# Side-chain substitutions in a minibinder against N-(5'-phosphoribosyl)anthranilate isomerase

The target was N-(5'-phosphoribosyl)anthranilate isomerase from Bacteroidota.

Target sequence: MKLKVCGMKYPDNVSAATALAPDYMGFIFYKPSKRYCGETLTPAFVKGLPASIITTGVFVNESLEKVLRICASYGFKAVQLHGHETPDFCLSCKEAGLEVIKVFHVGEEMDWSILEPYKKATDYFLFDTKTPEYGGSGNRFNWELLKQYDNEIPLFLSGGVDETILEELDILKNVNIYALDINSRFESEPGLKDVARIKKFKSALISASDGYHS

Starting binder sequence: MKFTKKEVEEVIEEFIDDFFFGGFSEEFKERLREIFFELAEDYDDADDLIRAVFDRLEEKYGADDIV

Folding the sequences together gives this model.
Amino acid sequence: MKLKVCGMKYPDNVSAATALAPDYMGFIFYKPSKRYCGETLTPAFVKGLPASIITTGVFVNESLEKVLRICASYGFKAVQLHGHETPDFCLSCKEAGLEVIKVFHVGEEMDWSILEPYKKATDYFLFDTKTPEYGGSGNRFNWELLKQYDNEIPLFLSGGVDETILEELDILKNVNIYALDINSRFESEPGLKDVARIKKFKSALISASDGYHS
Amino acid sequence: MKFTKKEVEEVIEEFIDDFFFGGFSEEFKERLREIFFELAEDYDDADDLIRAVFDRLEEKYGADDIV
């Protein structure tokens, strides 16, 4: 199972996180975000990161021209399209040579039919399950909902991912999860990852995955 | 200059389309609209308003942001 660390903002923190050898790093280009990196990270800095890390630009309803320009400038290998980008938008990114991750927001229920037009236009889906809790009590996302997924496209699992996911691996064993995507649960403040905590999580994930032998 | 009602509605519609498309109740979407209108009086820029809405959602619902 792959690991993606999203919302990287500060150069020293990015450098420290490279020691964890994540498979993916996410860099947010959505100005309302407290994790927006367009003013804190330079193209040269990101291009200098280890080639083994798939650097990912994260966008929300940005124009295709600007997405492709920023990806070329920063040397991003993947794009995460977090808004309402169309299948044709996704396909254009893929044809430009980017690995394409299309985000779908999964709340208390899911209309799985909305995925169909994207299947030929993307490499992965990302299910954002870190949505506001209904009823306000901090209820966990119902991981059982993901058993309804047809498994055709490999997933990044995101939204509220923390150490408690290790207790859900048995429920999730038949879901086509390619990667876990971690962000805010592993921060000391927005954009500043707790590298020591992520290191412990990665070690525990490896141990728990070996225990299931799936 | 603060937002007109129409301007706030346009920001709300795009935000819901971007982050809450599918799988969310009409009651939740109405609570979002209430939050937007409450906060809109304090801001004159859409990016600042949206950031404030995310902060309120995290505070009220324990929501974790991935953007």
């Amino acid at each position: 199972m792959k690991l993606k660390v999203c919302g990287m903002k500060y150069p020293d923190n990015v450098s420290a996180a490279t020691a964890l050898a994540p498979d993916y790093m996410g860099f947010i280009f959505y100005k309302p975000s407290k994790r927006y990196c367009g003013e804190t990270l330079t193209p040269a800095f990101v291009k200098g990161l280890p080639a083994s890390i798939i650097t990912t630009g994260v966008f929300v309803n940005e124009s295709l021209e600007k997405v492709l320009r920023i990806c070329a400038s920063y040397g991003f290998k993947a794009v995460q399209l977090h808004g309402h980008e169309t299948p044709d938008f996704c396909l254009s990114c893929k044809e430009a040579g980017l690995e394409v991750i299309k985000v779908f927001h999964v709340g208390e229920e899911m209309d799985w039919s909305i995925l169909e037009p994207y299947k030929k236009a993307t490499d992965y889906f990302l299910f954002d399950t870190k949505t506001p809790e209904y009823g306000g009590s901090g209820n966990r996302f119902n991981w059982e909902l993901l058993k309804q997924y047809d498994n055709e496209i490999p997933l990044f699992l995101s939204g509220g991912v923390d150490e408690t996911i290790l207790e859900e691996l048995d429920i999730l064993k038949n879901v086509n999860i390619y990667a876990l995507d971690i962000n805010s649960r592993f921060e000391s403040e927005p954009g500043l990852k707790d590298v020591a905590r992520i290191k412990k999580f990665k070690s525990a994930l490896i141990s728990a995955s070996d225990g299931y032998h799936s | 200059m603060k937002f007109t009602k129409k301007e706030v509605e346009e920001v709300i519609e795009e935000f819901i389309d971007d982050f809450f498309f599918g799988g969310f109740s009409e009651e939740f979407k109405e609570r979002l609209r209430e939050i937007f209108f409450e906060l809109a009086e304090d801001y004159d820029d859409a990016d600042d308003l949206i950031r404030a809405v995310f902060d309120r959602l995290e505070e009220k619902y324990g929501a974790d942001d991935i953007v």

All structures and binding outcomes here were predicted by computer, not measured.

## 1. G22Y and A63L

The G22Y/A63L variant, set against the starting sequence, was predicted to be a stronger binder. In the binder's first helix, Gly22 had only grazed target His105, whereas Tyr22 packed against target Ile114. In the binder's C-terminal loop, Leu63 reached target Lys130, Thr131 and Pro132, where alanine had made no steady contact. Both larger side chains probably buried more surface, though neither can be credited alone. This variant became the parent sequence.

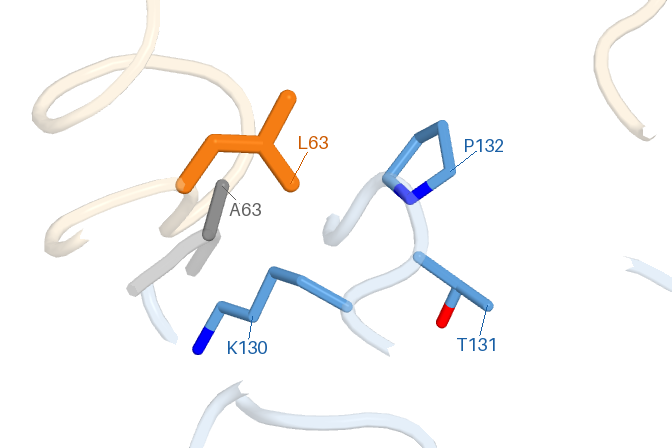
A63L beside target Lys130, Thr131 and Pro132, with the old side chain in gray, the new one in orange and target residues in blue. Here and below, any dashes link polar atoms that lie close in one sampled model; the text goes by what most predictions agree on, which may be fewer bonds.

## 2. F20E

F20E was worth a look, because it did not move predicted binding. The binder's Phe20, in the first helix, had no lasting target contact, and glutamate only brushed target His84. Little seemed to be gained or lost, and the parent sequence was kept.

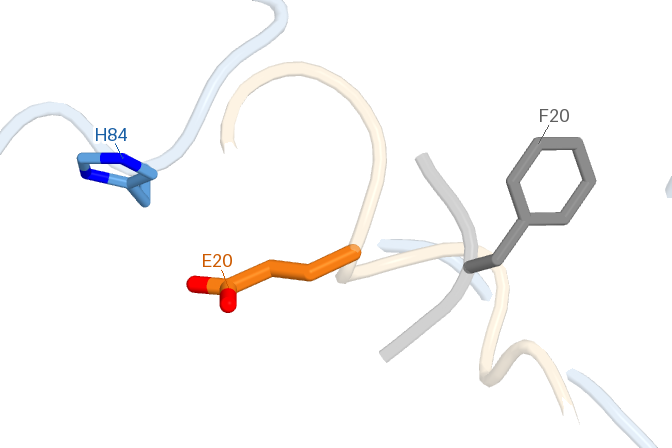
F20E with target His84.

## 3. D47I and F54Y

For this binder, D47I with F54Y hindered predicted binding. In the third helix, binder position 47 traded packing on target Pro32 for Lys31. The binder's Phe54 had rested against target Tyr30, but tyrosine only skimmed it. The added hydroxyl may have suited that contact poorly, although either substitution could have been responsible. Neither was retained.

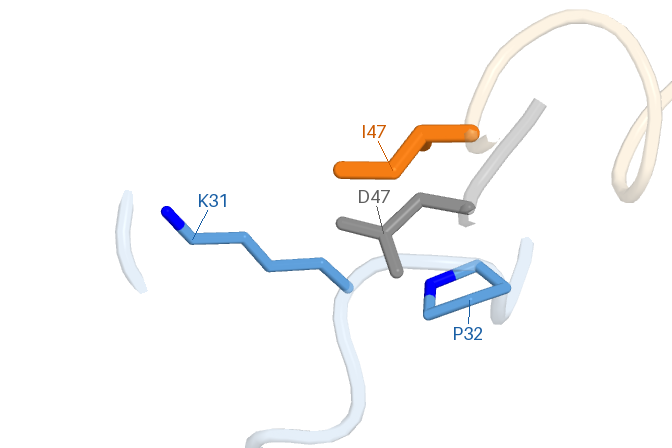
D47I with target Lys31 and Pro32.

## 4. F19M

Put simply, F19M left the binder predicted to stick much as before. In its first helix, Phe19 had packed against target Tyr30, Val60 and His82, of which methionine kept only Tyr30. A new hydrogen bond from binder Asp18 to target Tyr30 may have helped to compensate. The parent sequence kept phenylalanine.

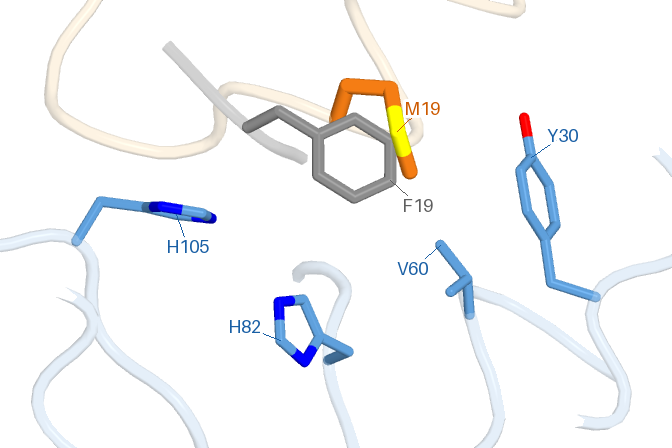
F19M with target Tyr30, Val60, His82 and His105.

## 5. I50M

For the I50M variant, the computed affinity held steady. Isoleucine and methionine both packed against target Pro32 from the binder's third helix, suggesting that either nonpolar shape could serve there. Contacts also shifted along the binder's first helix, without a net benefit, and Ile50 stayed.

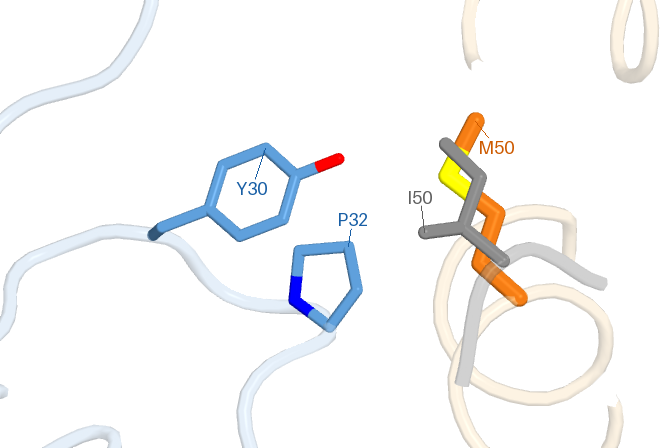
I50M with target Tyr30 and Pro32.

## 6. I66M

Set against the parent sequence, the I66M variant was modelled as a stronger binder. This residue of the C-terminal loop hydrogen-bonded to target His82 through its backbone both before and after, so its own contacts did not explain the gain. The effect may have been indirect: binder Tyr22 left target Ile114 and hydrogen-bonded to target Asp128, while binder Val67 gained packing against target Val60. Met66 joined the parent sequence.

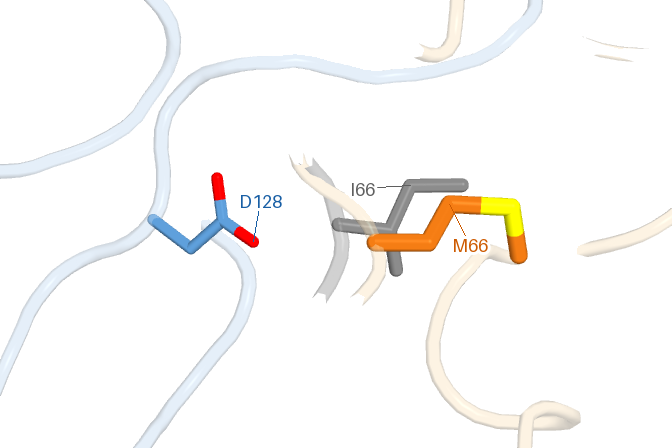
I66M with target Asp128.

## 7. Y22L and D65A

Y22L with D65A deserved a look, because the pair impaired predicted binding. The binder's Tyr22 had packed against target His105 and Pro132 and hydrogen-bonded to Asp128; leucine, shorter and without a hydroxyl, merely grazed target Pro132 and Tyr134. In the binder's C-terminal loop, Ala65 gave up the aspartate's hydrogen bonds to target Ser184 and its packing against Asn183. Either loss could have mattered, and the pair was dropped.

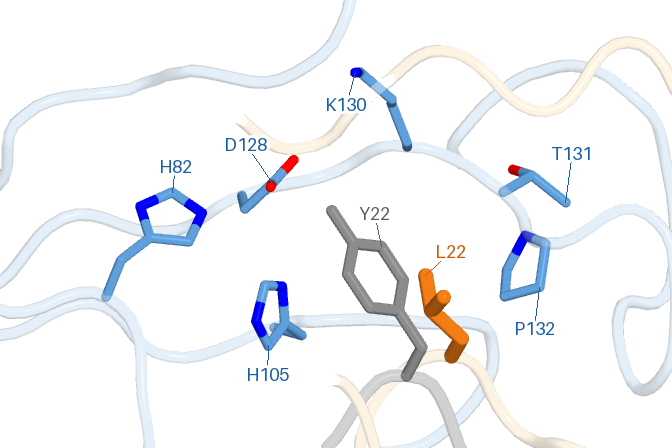
Y22L with target residues including His105, Asp128 and Pro132.

## 8. D18F

For this binder, D18F greatly hindered predicted binding. Its first-helix Asp18 had packed against target Val60 and hydrogen-bonded to Asn61. Phenylalanine lay against target Val60 and His82 but could not supply that bond, and the bond between binder Tyr22 and target Asp128 also vanished. A bulky ring was apparently a poor exchange for a small polar group, so Asp18 remained.

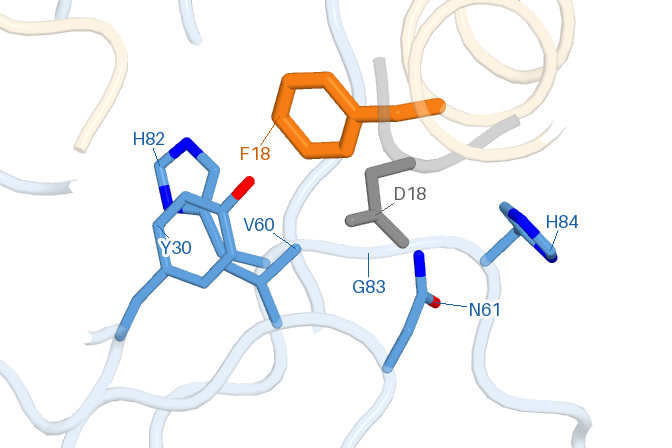
D18F with target residues including Val60, Asn61 and His82.

## 9. D65Y

Put simply, D65Y was predicted to make the binder stick less tightly. Its loop residue Asp65 had hydrogen-bonded to both the backbone and the side chain of target Ser184, whereas tyrosine made only glancing contact with target Arg35. This single substitution suggested that a compact carboxylate suited the Ser184 loop, consistent with the earlier variant containing Ala65. The parent sequence was unchanged.

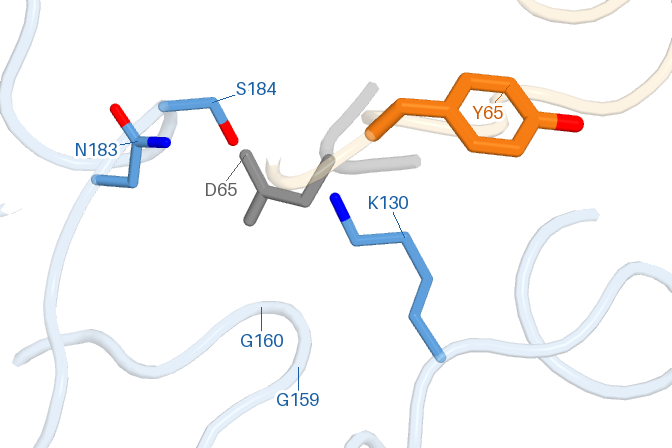
D65Y with target Lys130, Gly159, Gly160, Asn183 and Ser184.

## 10. V67P

For the V67P variant, the predicted affinity declined. The binder's last residue kept its backbone hydrogen bond to target Ser33 but exchanged packing against target Tyr30 and Val60 for His82. Binder Tyr22 also lost its hold on target His105 and Asp128. Proline's constrained ring may have reseated the tail and disturbed the surrounding contacts. Valine was kept.

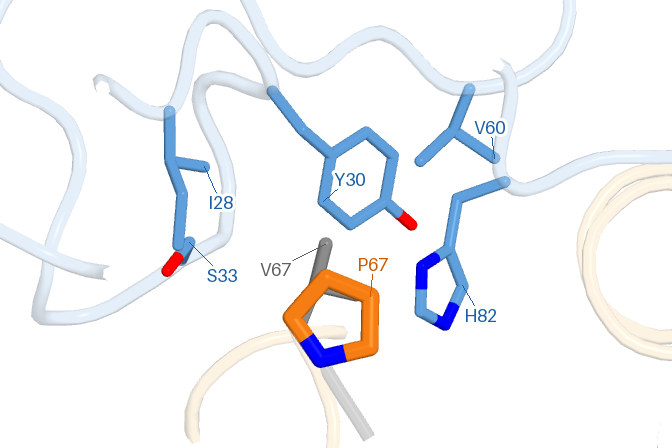
V67P with target Ile28, Tyr30, Ser33, Val60 and His82.

## 11. D18P

The D18P variant was a weaker predicted binder than the parent sequence. Where binder Asp18 had engaged target Val60 and Asn61, proline found no steady partner. Like phenylalanine, it lacked a hydrogen-bonding side chain, and it may also have distorted the first helix. The substitution was not carried forward.

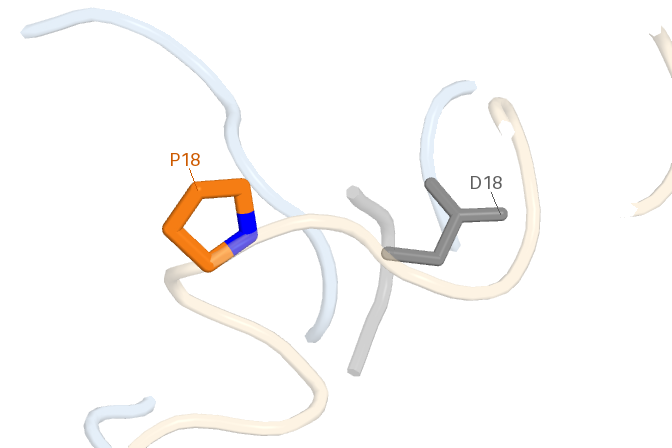
D18P, with the old binder laid onto the new pose and no target residue near enough to be drawn.

## 12. F19N and D64L

F19N with D64L merited attention, because the pair severely impaired modelled binding. The binder's Phe19 had packed against target Tyr30 and Val60, but the polar asparagine scarcely reached Tyr30. In the binder's C-terminal loop, Asp64 had formed salt bridges with target Lys130 and Arg185 and a hydrogen bond with Ser184; uncharged leucine simply rested against Lys130. The binder also shifted on the target. Lost packing and lost charge pairing were both plausible causes, and neither substitution was kept.

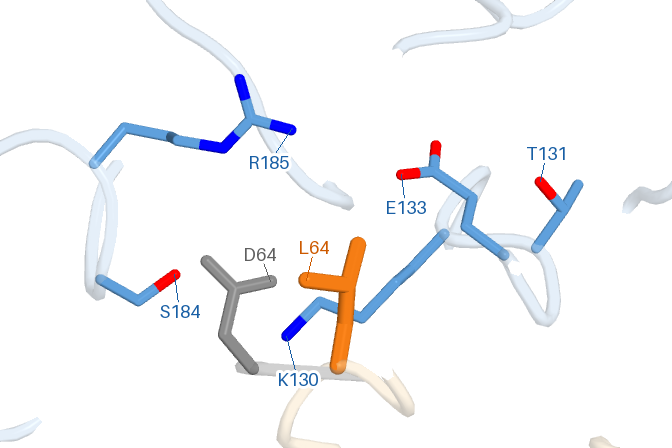
D64L with target Lys130, Thr131, Glu133, Ser184 and Arg185.

## 13. F21L

For this binder, F21L hindered computed binding. Its first-helix Phe21 had lain against target His82, Gly83 and His105, whereas leucine made no lasting contact. The neighboring binder Tyr22 also lost target His105 and Asp128. Being nonpolar was apparently not enough at this position, and the parent sequence stood.

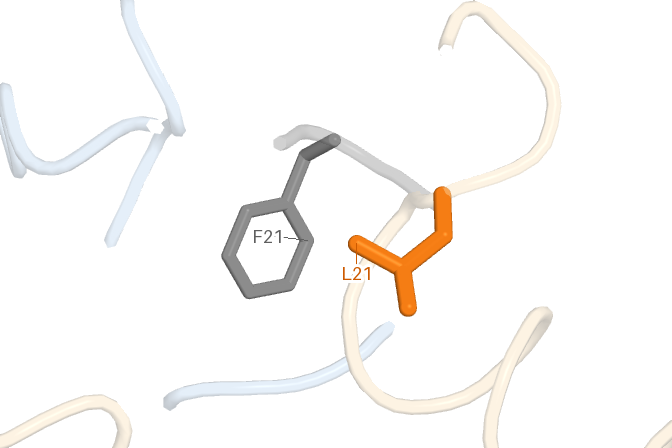
F21L, with the old binder overlaid on the new pose and no target residue close enough to show.

## 14. Y22T and E58Q

In short, Y22T with E58Q was expected to make the binder stick less tightly. Threonine at binder position 22 barely reached target His105 and, despite its hydroxyl, did not reproduce the tyrosine's bond to target Asp128, probably because it was too short. In the binder's third helix, neutral Gln58 lost the glutamate's salt bridge to target Lys34. The two effects could not be separated, and both substitutions were set aside.

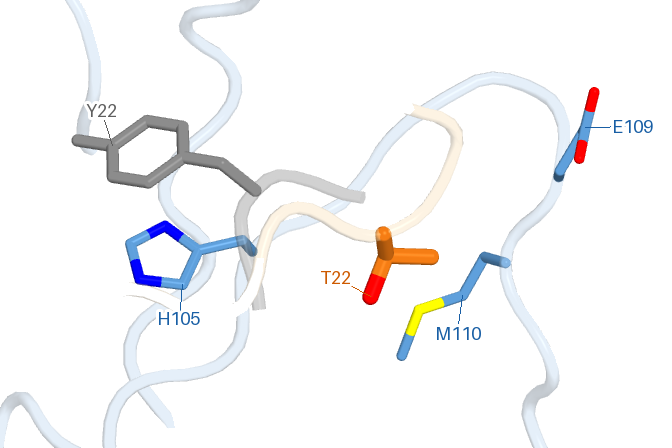
Y22T with target His105, Glu109 and Met110, the old binder laid onto the new pose.

## 15. F21I

For the F21I variant, the predicted affinity improved. The binder's Ile21 kept the phenylalanine's contact with target His105 and exchanged His82 and Gly83 for Val103, while binder Tyr22 gained packing against target His82 and Asp128. Since leucine is the same size and had fared worse, shape was the likely difference: isoleucine branches nearer the backbone, which may have fitted this surface better. Ile21 entered the parent sequence.

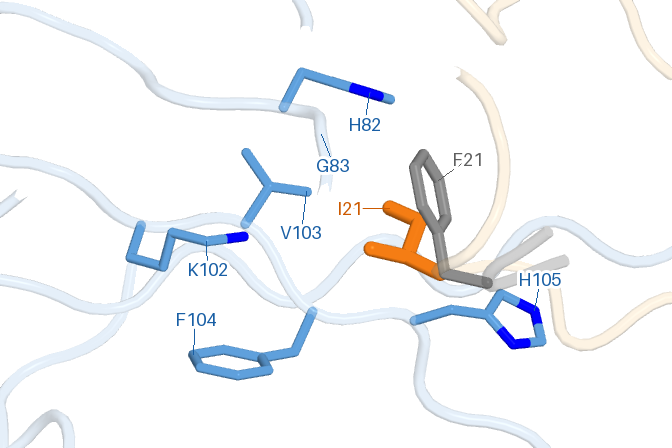
F21I with target residues including His82, Gly83, Val103 and His105.

## 16. E14R

The E14R variant, set against the parent sequence, was predicted to be a roughly equivalent binder. The binder's first-helix Glu14 had no steady target contact, and arginine only brushed target Tyr30 and Pro32. The position seemed too peripheral for a charge reversal to matter, and glutamate stayed.

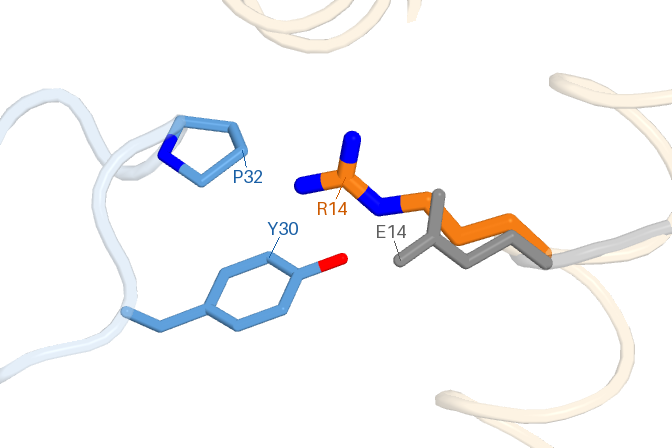
E14R with target Tyr30 and Pro32.

## 17. F20E

F20E was worth a second look, because it now improved predicted binding. In this parent sequence, which had acquired Met66 and Ile21, binder Phe20 packed against target His84, and glutamate did likewise. Target His82 gained packing from binder Ile21 and a hydrogen bond from binder Tyr22, though some other contacts were lost. That rearrangement may explain the gain, since Glu20 itself showed no new bond. The once-neutral substitution was carried forward, a sign that an outcome can depend on the surrounding sequence.

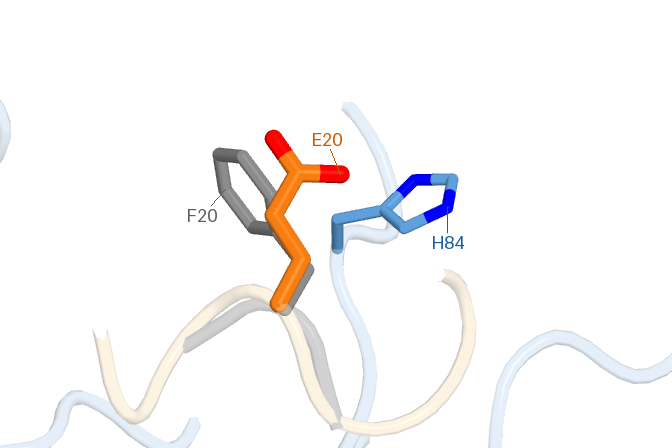
F20E beside target His84.

## 18. R51P and F54L

For this binder, R51P with F54L hindered predicted binding. Its third-helix Arg51 had hydrogen-bonded to the backbone of target Lys31 and Pro32 and packed against Pro32 and Lys34. Proline kept only the Pro32 packing and may have strained the helix. The binder's Leu54 only skimmed target Tyr30, where phenylalanine had packed, and binder Asp47 lost its contacts too. Either substitution could have contributed, and neither was retained.

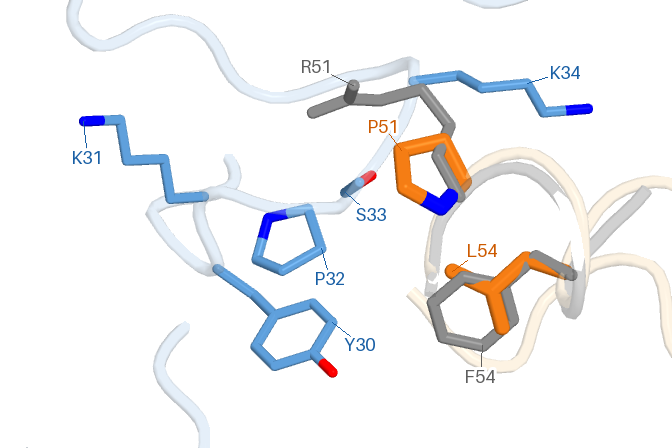
R51P and F54L with target Tyr30, Lys31, Pro32, Ser33 and Lys34.

## The resulting design and the target's preferences

The best design carried F20E, F21I, G22Y, A63L and I66M. It was predicted to bind far better than the starting sequence, and its interface was modelled with confidence.

Final binder sequence: MKFTKKEVEEVIEEFIDDFEIYGFSEEFKERLREIFFELAEDYDDADDLIRAVFDRLEEKYGLDDMV

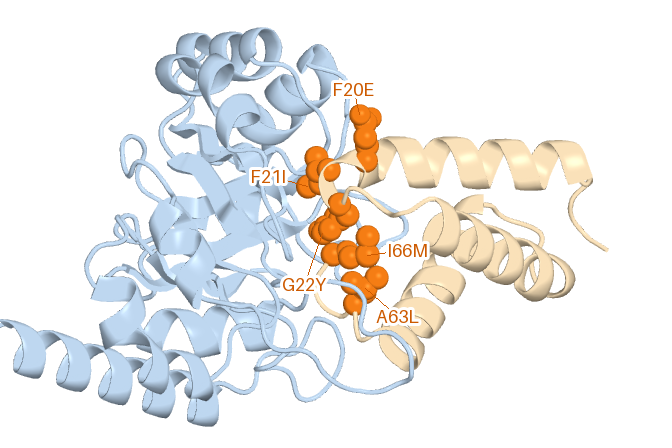
The whole final complex, with the target in pale blue, the binder in pale orange and the side chains that differ from the start as orange spheres.

In the binder's first helix, the predictions favored a small hydrogen-bonding aspartate at 18 for target Asn61, and a nonpolar phenylalanine or methionine at 19 for target Tyr30. They preferred isoleucine at 21 against target Val103 and, in the later sequence, glutamate at 20 beside target His84. Tyrosine at 22 offered both a ring for target His105 and a hydroxyl for target His82 and Asp128, although it was never varied alone.

In the binder's third helix, the predictions favored keeping Asp47, Arg51, Phe54 and Glu58 along the target loop from Tyr30 to Lys34, on the evidence of paired substitutions. Binder position 50 accepted either isoleucine or methionine. In the binder's C-terminal loop, they favored aspartates at 64 and 65 facing target Ser184 and Arg185, flanked by nonpolar Leu63, Met66 and Val67, with positions 63 and 64 tested only alongside other changes.

The predictions argued against phenylalanine or proline at binder position 18, leucine at 21, tyrosine at 65 and proline at 67. Less directly, they discouraged a small polar residue at 19, shorter side chains at 22, proline at 51 and removal of the charge at 58 or 64.